The target is a GNAT family N-acetyltransferase from Rheinheimera.

Target sequence: MTILVFASKFNFKTTRLQIQPLCPDDKALYIKLYTDERVMRFIMPALTEEQAEISFQNALKLNANLNTDRLFLTVRLLEELKPSALCCISHLDRKNGIAEIGNIVLPEAHGKQIAQDATKALIEQIQQMLAISHFVMDINKNNLAAIRGAKLLGFAQESESSNQYHKHL

Starting binder sequence: MRYRRVRILSAAEVFELRREGLNLPADVLTVFENPPEIVDGEDLDPAYYEDDPDNPRYAYAINEDGTSTLYERIPED

Every structure and every effect on binding described here comes from computational prediction, and none has been measured.

## Ala11→Thr and Arg18→Tyr

We begin with two changes in the binder's first helix, Ala11→Thr and Arg18→Tyr. Ala11 rests against the target's Asp93, while Arg18 forms salt bridges with the target's Glu100 and Asp138.

This candidate ranks far worse, and the starting design remains the incumbent. The model cannot place it reliably on the target. Removing a positive charge from between acidic side chains is a plausible cause, though we cannot separate the two changes.

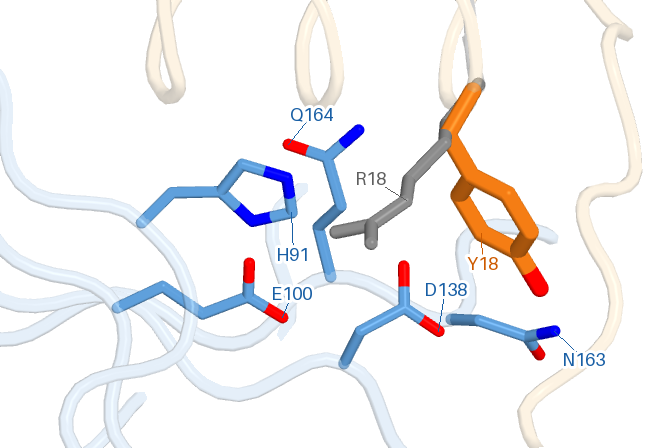
Arg18→Tyr, overlaid on the earlier pose near the target's Glu100 and Asp138, with the old side chain gray, the new one orange and target residues blue. Here and below, any dashes link polar atoms that lie close in one sampled model; the description keeps to bonds found in a majority of the models.

## Val31→Thr

Next comes Val31→Thr, in the binder's second strand. The valine lies against Asn58 and Leu62 on a target helix.

The modelled interaction gets weaker, so we keep the incumbent. Threonine touches only Asn58, and binder Ala12 loses a backbone hydrogen bond to the target's Asp93. Threonine is shaped like valine but has a hydroxyl in place of a methyl, suggesting that this spot prefers a nonpolar group.

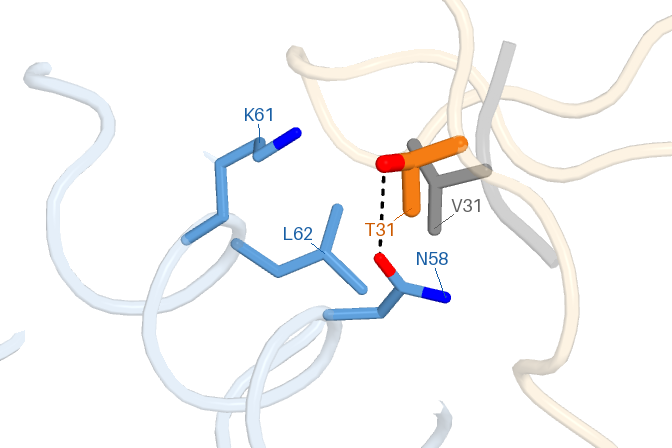
Val31→Thr beside the target's Asn58, Lys61 and Leu62.

## Val28→Pro

Val28→Pro alters a binder loop. The valine contacts the target's Leu62 and Phe72, and its backbone hydrogen-bonds to Ser55.

The candidate ranks better and becomes the incumbent. Proline keeps Leu62 and Phe72, adds contact with Asn58 and Ala59, and makes its backbone hydrogen bond to Asn58 instead. Binder Ala12 loses its bond to the target's Asp93 here too. The compact ring probably fills this largely hydrophobic patch more fully, and may also stiffen the loop.

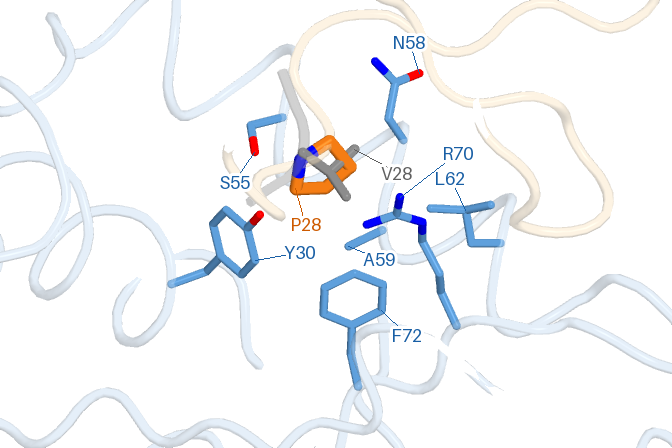
Val28→Pro among the target's Ser55, Asn58, Ala59, Leu62 and Phe72.

## Val31→Thr with Pro28 in place

We return to the binder's Val31→Thr, with the valine still touching the target's Asn58 and Leu62.

This is expected to be a weaker binder, and we set it aside. Threonine hydrogen-bonds to Asn58 but gives up Leu62. The new bond may not repay the cost of taking a hydroxyl out of water.

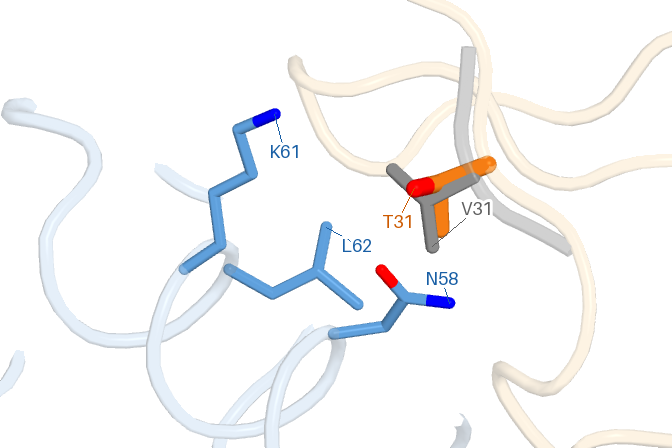
Val31→Thr near the target's Asn58, Lys61 and Leu62.

## Ala12→Glu

Back in the binder's first helix, consider Ala12→Glu. The alanine now only grazes the target's Asp93.

By the model, this candidate is less likely to bind, and the incumbent stays. Glutamate just brushes Asp93 and Asn96. It brings an acid near an acid, but such faint contacts do not really explain the result.

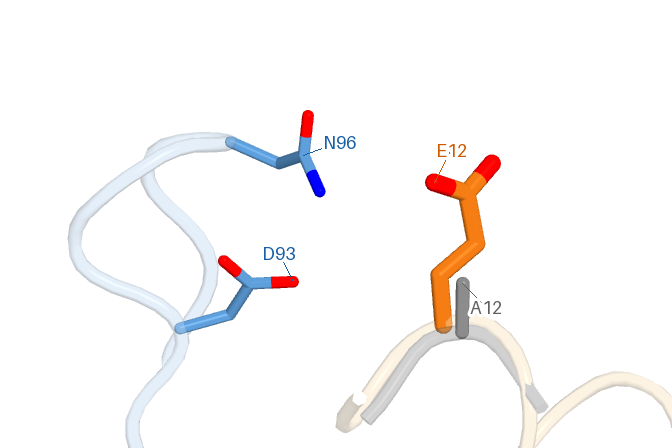
Ala12→Glu with the target's Asp93 and Asn96.

## Val31→Glu

Val31→Glu puts a charge where the binder's valine meets the target's Asn58 and Leu62.

It ranks far worse and is dropped, with no dependable bound arrangement to inspect. Although the target's Lys61 is nearby, a long, charged side chain is probably harder still to accommodate here than threonine.

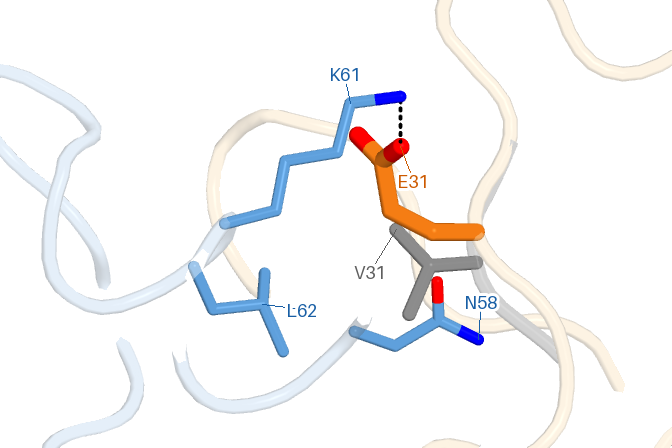
Val31→Glu close to the target's Asn58, Lys61 and Leu62.

## Tyr60→Val and Glu64→Val

Now we have a pair, Tyr60→Val and Glu64→Val. Tyr60, in the binder's fourth strand, hardly reaches the target's Arg70. Glu64, in a binder loop, leans on the target's Lys61 and hydrogen-bonds through its backbone to Asn65.

Together they are predicted to stabilize the complex, and both enter the incumbent. Val60 has no consistent target contact, while Val64 keeps those the glutamate made. Elsewhere, binder Pro28 gains the target's Ser55, binder Val31 loses Leu62, and binder Ala26 loses a backbone hydrogen bond to Arg70. Valine may suit the hydrocarbon stem of Lys61, but the contacts offer no clear explanation, and neither change can take the credit alone.

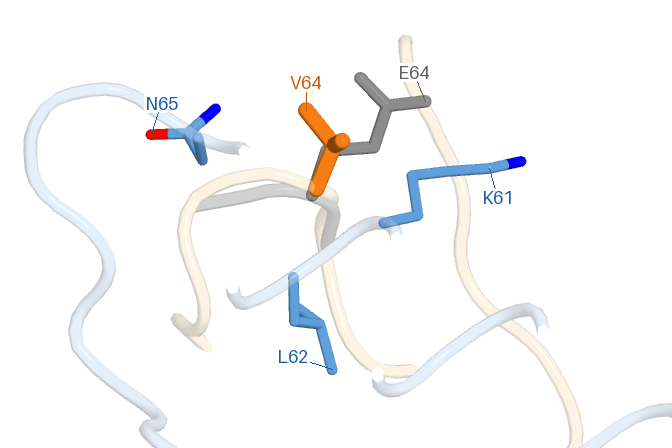
Glu64→Val beside the target's Lys61, Leu62 and Asn65.

## Arg18→Gln

Arg18→Gln is a single change at the binder arginine that pairs with the target's Glu100 and Asp138.

The modelled interaction weakens, and we retain arginine. Glutamine only skims His91, Glu100, Asp138 and Gln164, and binder Pro28 slips off the target's Ser55. Shorter and neutral, glutamine cannot form salt bridges, so this acidic patch appears to need both reach and positive charge.

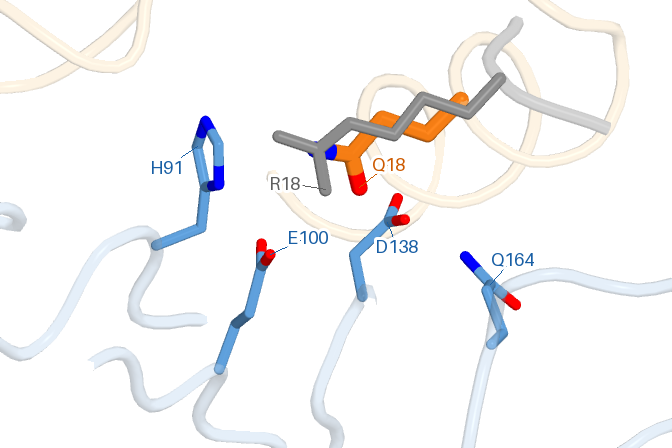
Arg18→Gln facing the target's His91, Glu100, Asp138 and Gln164.

## Pro28→Lys

With Pro28→Lys, we replace the binder ring that sits among the target's Ser55, Asn58, Ala59, Leu62 and Phe72.

The candidate is far less likely to bind, by the model, and proline stays. No convincing docked structure emerges. Valine and proline are both compact and nonpolar, whereas lysine would presumably crowd this patch and bury a charge.

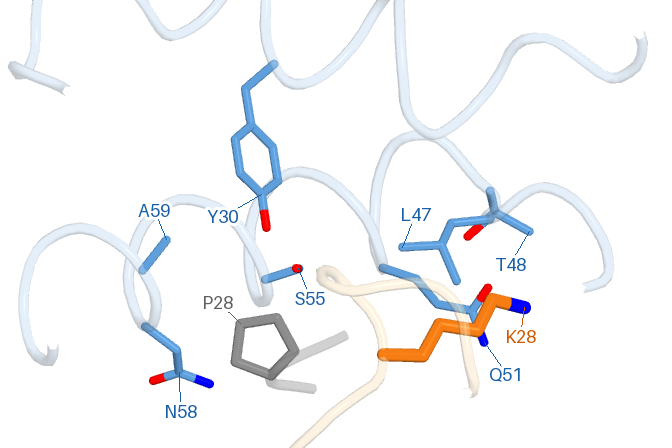
Pro28→Lys, overlaid on the earlier pose near the target's Ser55, Asn58 and Ala59.

## Val14→Tyr

Val14→Tyr enlarges a residue of the binder's first helix that rests on the target's His91.

It ranks worse, leaving the incumbent in place. Tyrosine keeps His91 and adds a hydrogen bond to Glu100. Next door, however, binder Phe15 picks up contact with the target's Asp93 and loses its backbone hydrogen bond to Gln164, while binder Pro28 loses Ser55. The bulky ring may shift the helix enough to outweigh the added bond.

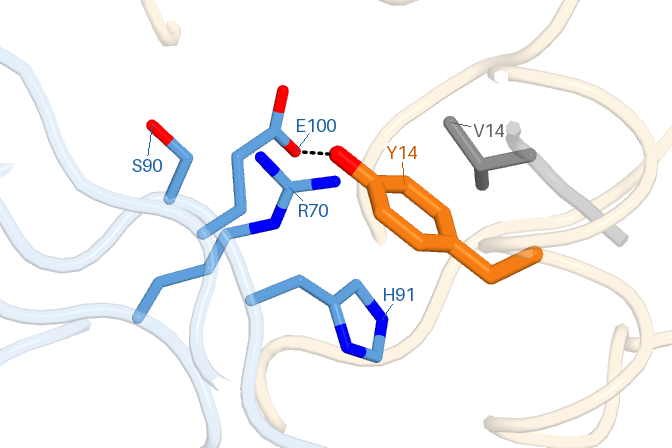
Val14→Tyr near the target's His91 and Glu100.

## Asp27→Trp

In the binder loop, Asp27→Trp replaces an acid that lies against the target's Tyr34 and Met44.

The ranking is essentially unchanged, so we keep aspartate. Tryptophan touches the same residues, and binder Pro28 loses the target's Ser55. There seems to be room for a large ring here, but it finds no new partner.

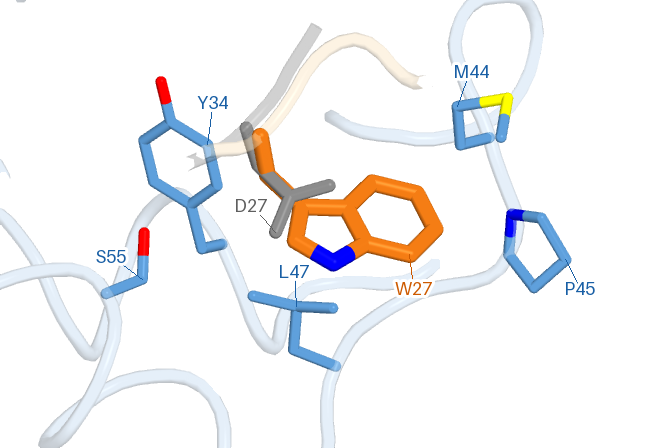
Asp27→Trp with the target's Tyr34, Met44 and Leu47.

## Val31→Thr with Val60 and Val64 in place

Here is Val31→Thr in a binder whose Val31 touches only the target's Asn58.

The change is predicted to destabilize the complex and is not kept. Yet threonine hydrogen-bonds to Asn58 and Lys61 and contacts both Asn58 and Leu62, while binder Arg18 loses its packing against the target's Asp138. Notice that a missing Leu62 contact cannot be the general explanation. The cost of burying a hydroxyl remains plausible.

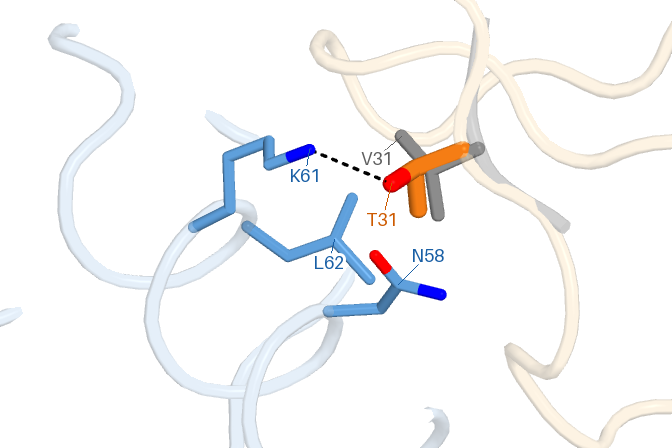
Val31→Thr alongside the target's Asn58, Lys61 and Leu62.

## Arg18→Tyr and Val64→Asp

This candidate combines Arg18→Tyr and Val64→Asp. Binder Arg18 pairs with the target's Glu100 and Asp138, and binder Val64 contacts Lys61, with a backbone hydrogen bond to Asn65.

We get a far worse ranking, and neither change survives. The model finds no trustworthy placement. Lost salt bridges would fit the other substitutions at position 18, but the aspartate may contribute too.

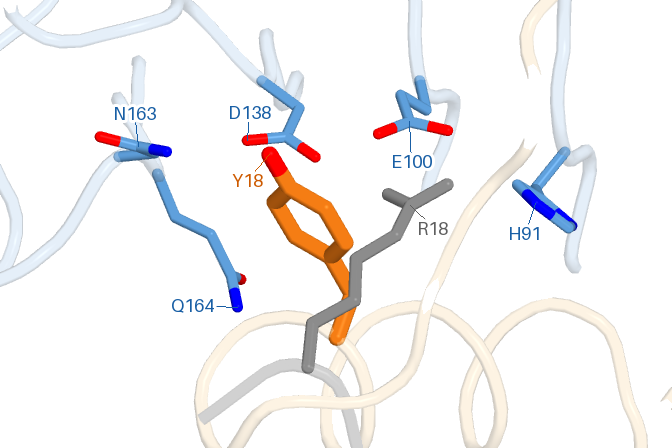
Arg18→Tyr, overlaid on the earlier pose by the target's His91, Glu100 and Asp138.

## Ala11→Val

Ala11→Val adds a little bulk where the binder's first helix meets the target's Asp93.

The modelled interaction gets stronger, and we have a new incumbent. Valine holds on to Asp93 and also reaches His91, probably filling space that alanine leaves empty. Similarly shaped threonine appeared here only alongside Arg18→Tyr, so its own effect is unknown.

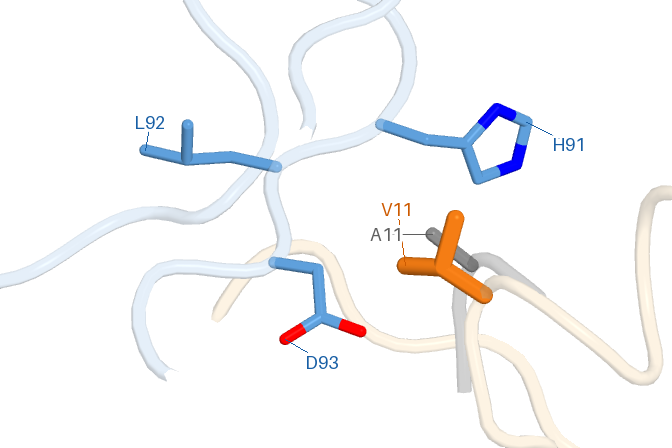
Ala11→Val against the target's His91, Leu92 and Asp93.

## Phe15→Ala and Glu33→Ile

Now take Phe15→Ala with Glu33→Ile. Phe15, on the binder's first helix, lies across Ile98, Glu100 and Val136 in the target's strands, and its backbone hydrogen-bonds to Gln164. Glu33, in a binder loop, scarcely meets the target's Lys61.

This is expected to be a far weaker binder, and the incumbent holds. Its position on the target is left uncertain. Losing the aromatic ring's broad hydrophobic contact is the likelier cause, although neither change is tested alone.

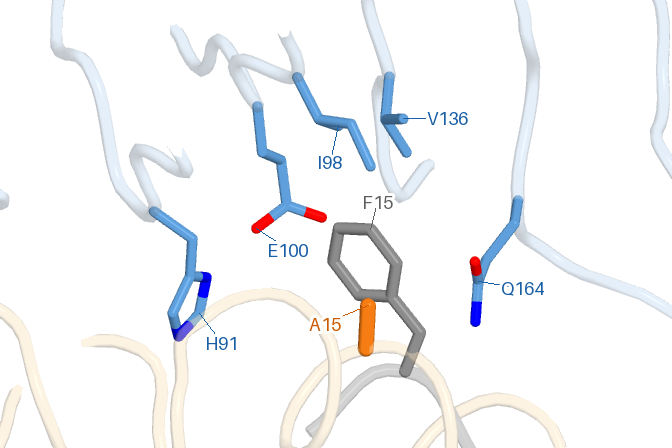
Phe15→Ala, overlaid on the earlier pose near the target's Ile98, Glu100 and Val136.

## Glu20→Arg and Tyr49→Phe

Glu20→Arg sits in the binder's first helix and Tyr49→Phe in a binder loop. Neither original residue has a lasting contact with the target.

The candidate ranks about level with the incumbent, which we keep. The new side chains also stay clear of the target, which probably explains why even a charge reversal matters so little.

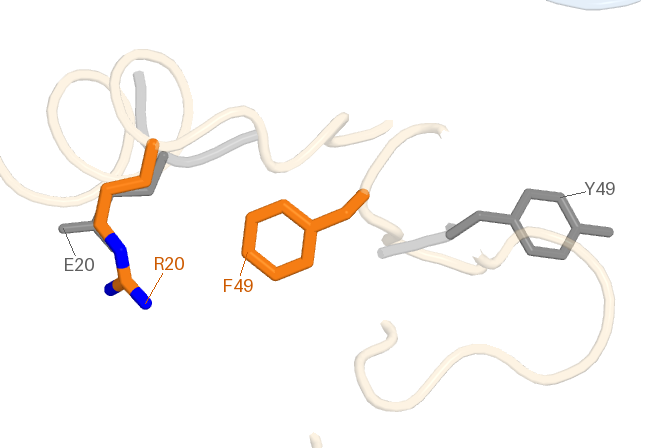
Glu20→Arg and Tyr49→Phe, with no target residue near enough to be drawn.

## Val31→Thr with Val11 in place

We revisit the binder's Val31→Thr, where valine again contacts only the target's Asn58.

Once more it ranks worse, and valine stays. Threonine hydrogen-bonds to Asn58 and Lys61 and touches Leu62, but binder Asp27 loses the target's Tyr34 and binder Pro28 loses Ser55. The consistent outcome across backgrounds suggests a preference for nonpolar chemistry that added hydrogen bonds do not overcome.

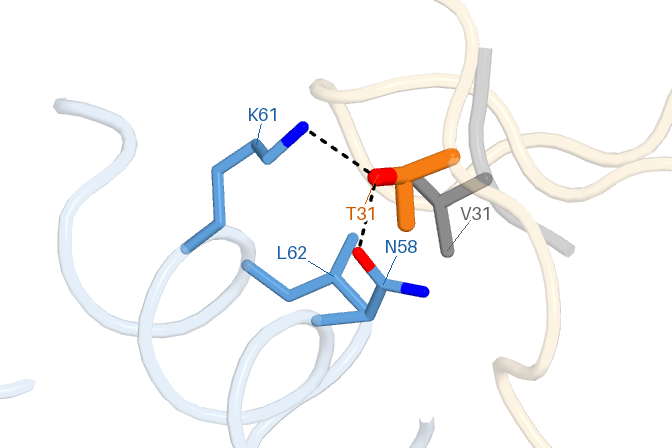
Val31→Thr next to the target's Asn58, Lys61 and Leu62.

## Ala12→Glu with Val11 in place

We also revisit Ala12→Glu, now that the binder's alanine makes no regular target contact.

The modelled interaction is about as strong as before, and the change is not adopted. Glutamate only grazes the target's Asn96. Its earlier penalty may depend on proximity to Asp93, but in neither background does it help.

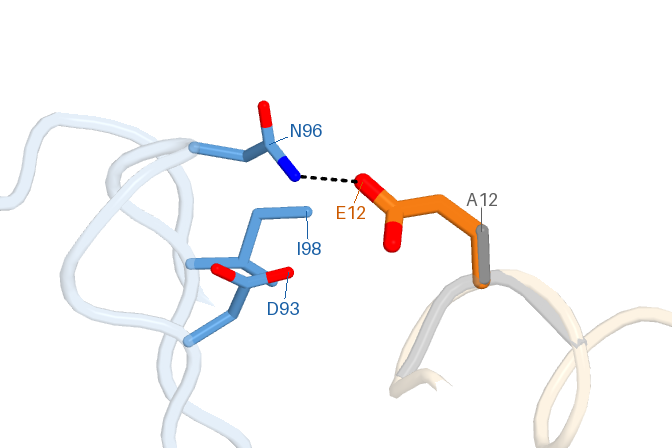
Ala12→Glu near the target's Asp93, Asn96 and Ile98.

## What this target wants

The best design carries Ala11→Val, Val28→Pro, Tyr60→Val and Glu64→Val. It ranks far better than the start, and its interface is predicted with confidence.

Final binder sequence: MRYRRVRILSVAEVFELRREGLNLPADPLTVFENPPEIVDGEDLDPAYYEDDPDNPRYAVAINVDGTSTLYERIPED

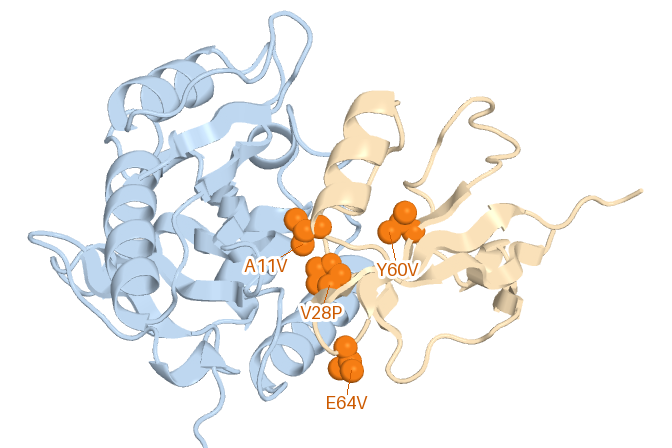
The whole final complex, with the target pale blue, the binder pale orange and the side chains that differ from the start as orange spheres.

On the binder's first helix, the predictions favor small hydrophobic side chains at 11 and 14, against the target's His91, and a long, positive one at 18, facing Glu100 and Asp138. They also appear to favor an aromatic ring at binder position 15, over the target's Ile98 and Val136. Binder Arg19 pairs with the target's Glu158, though no candidate tests it.

Against the target's helix around Asn58 and Leu62, the predictions favor compact, nonpolar binder residues, with proline at 28 and valine at 31. Valines at binder positions 60 and 64 are supported only as a pair. Binder Leu29, Ile62 and Asp65 add untested contacts with the target's Ile54, Leu62 and Asp69, respectively.

In the binder, the predictions argue against removing the charge at 18, placing lysine at 28, putting polar groups at 31 or adding bulk at 14. Glutamate at 12 and tryptophan at 27 bring no predicted gain, and an extra hydrogen bond is not by itself a sign of a better design.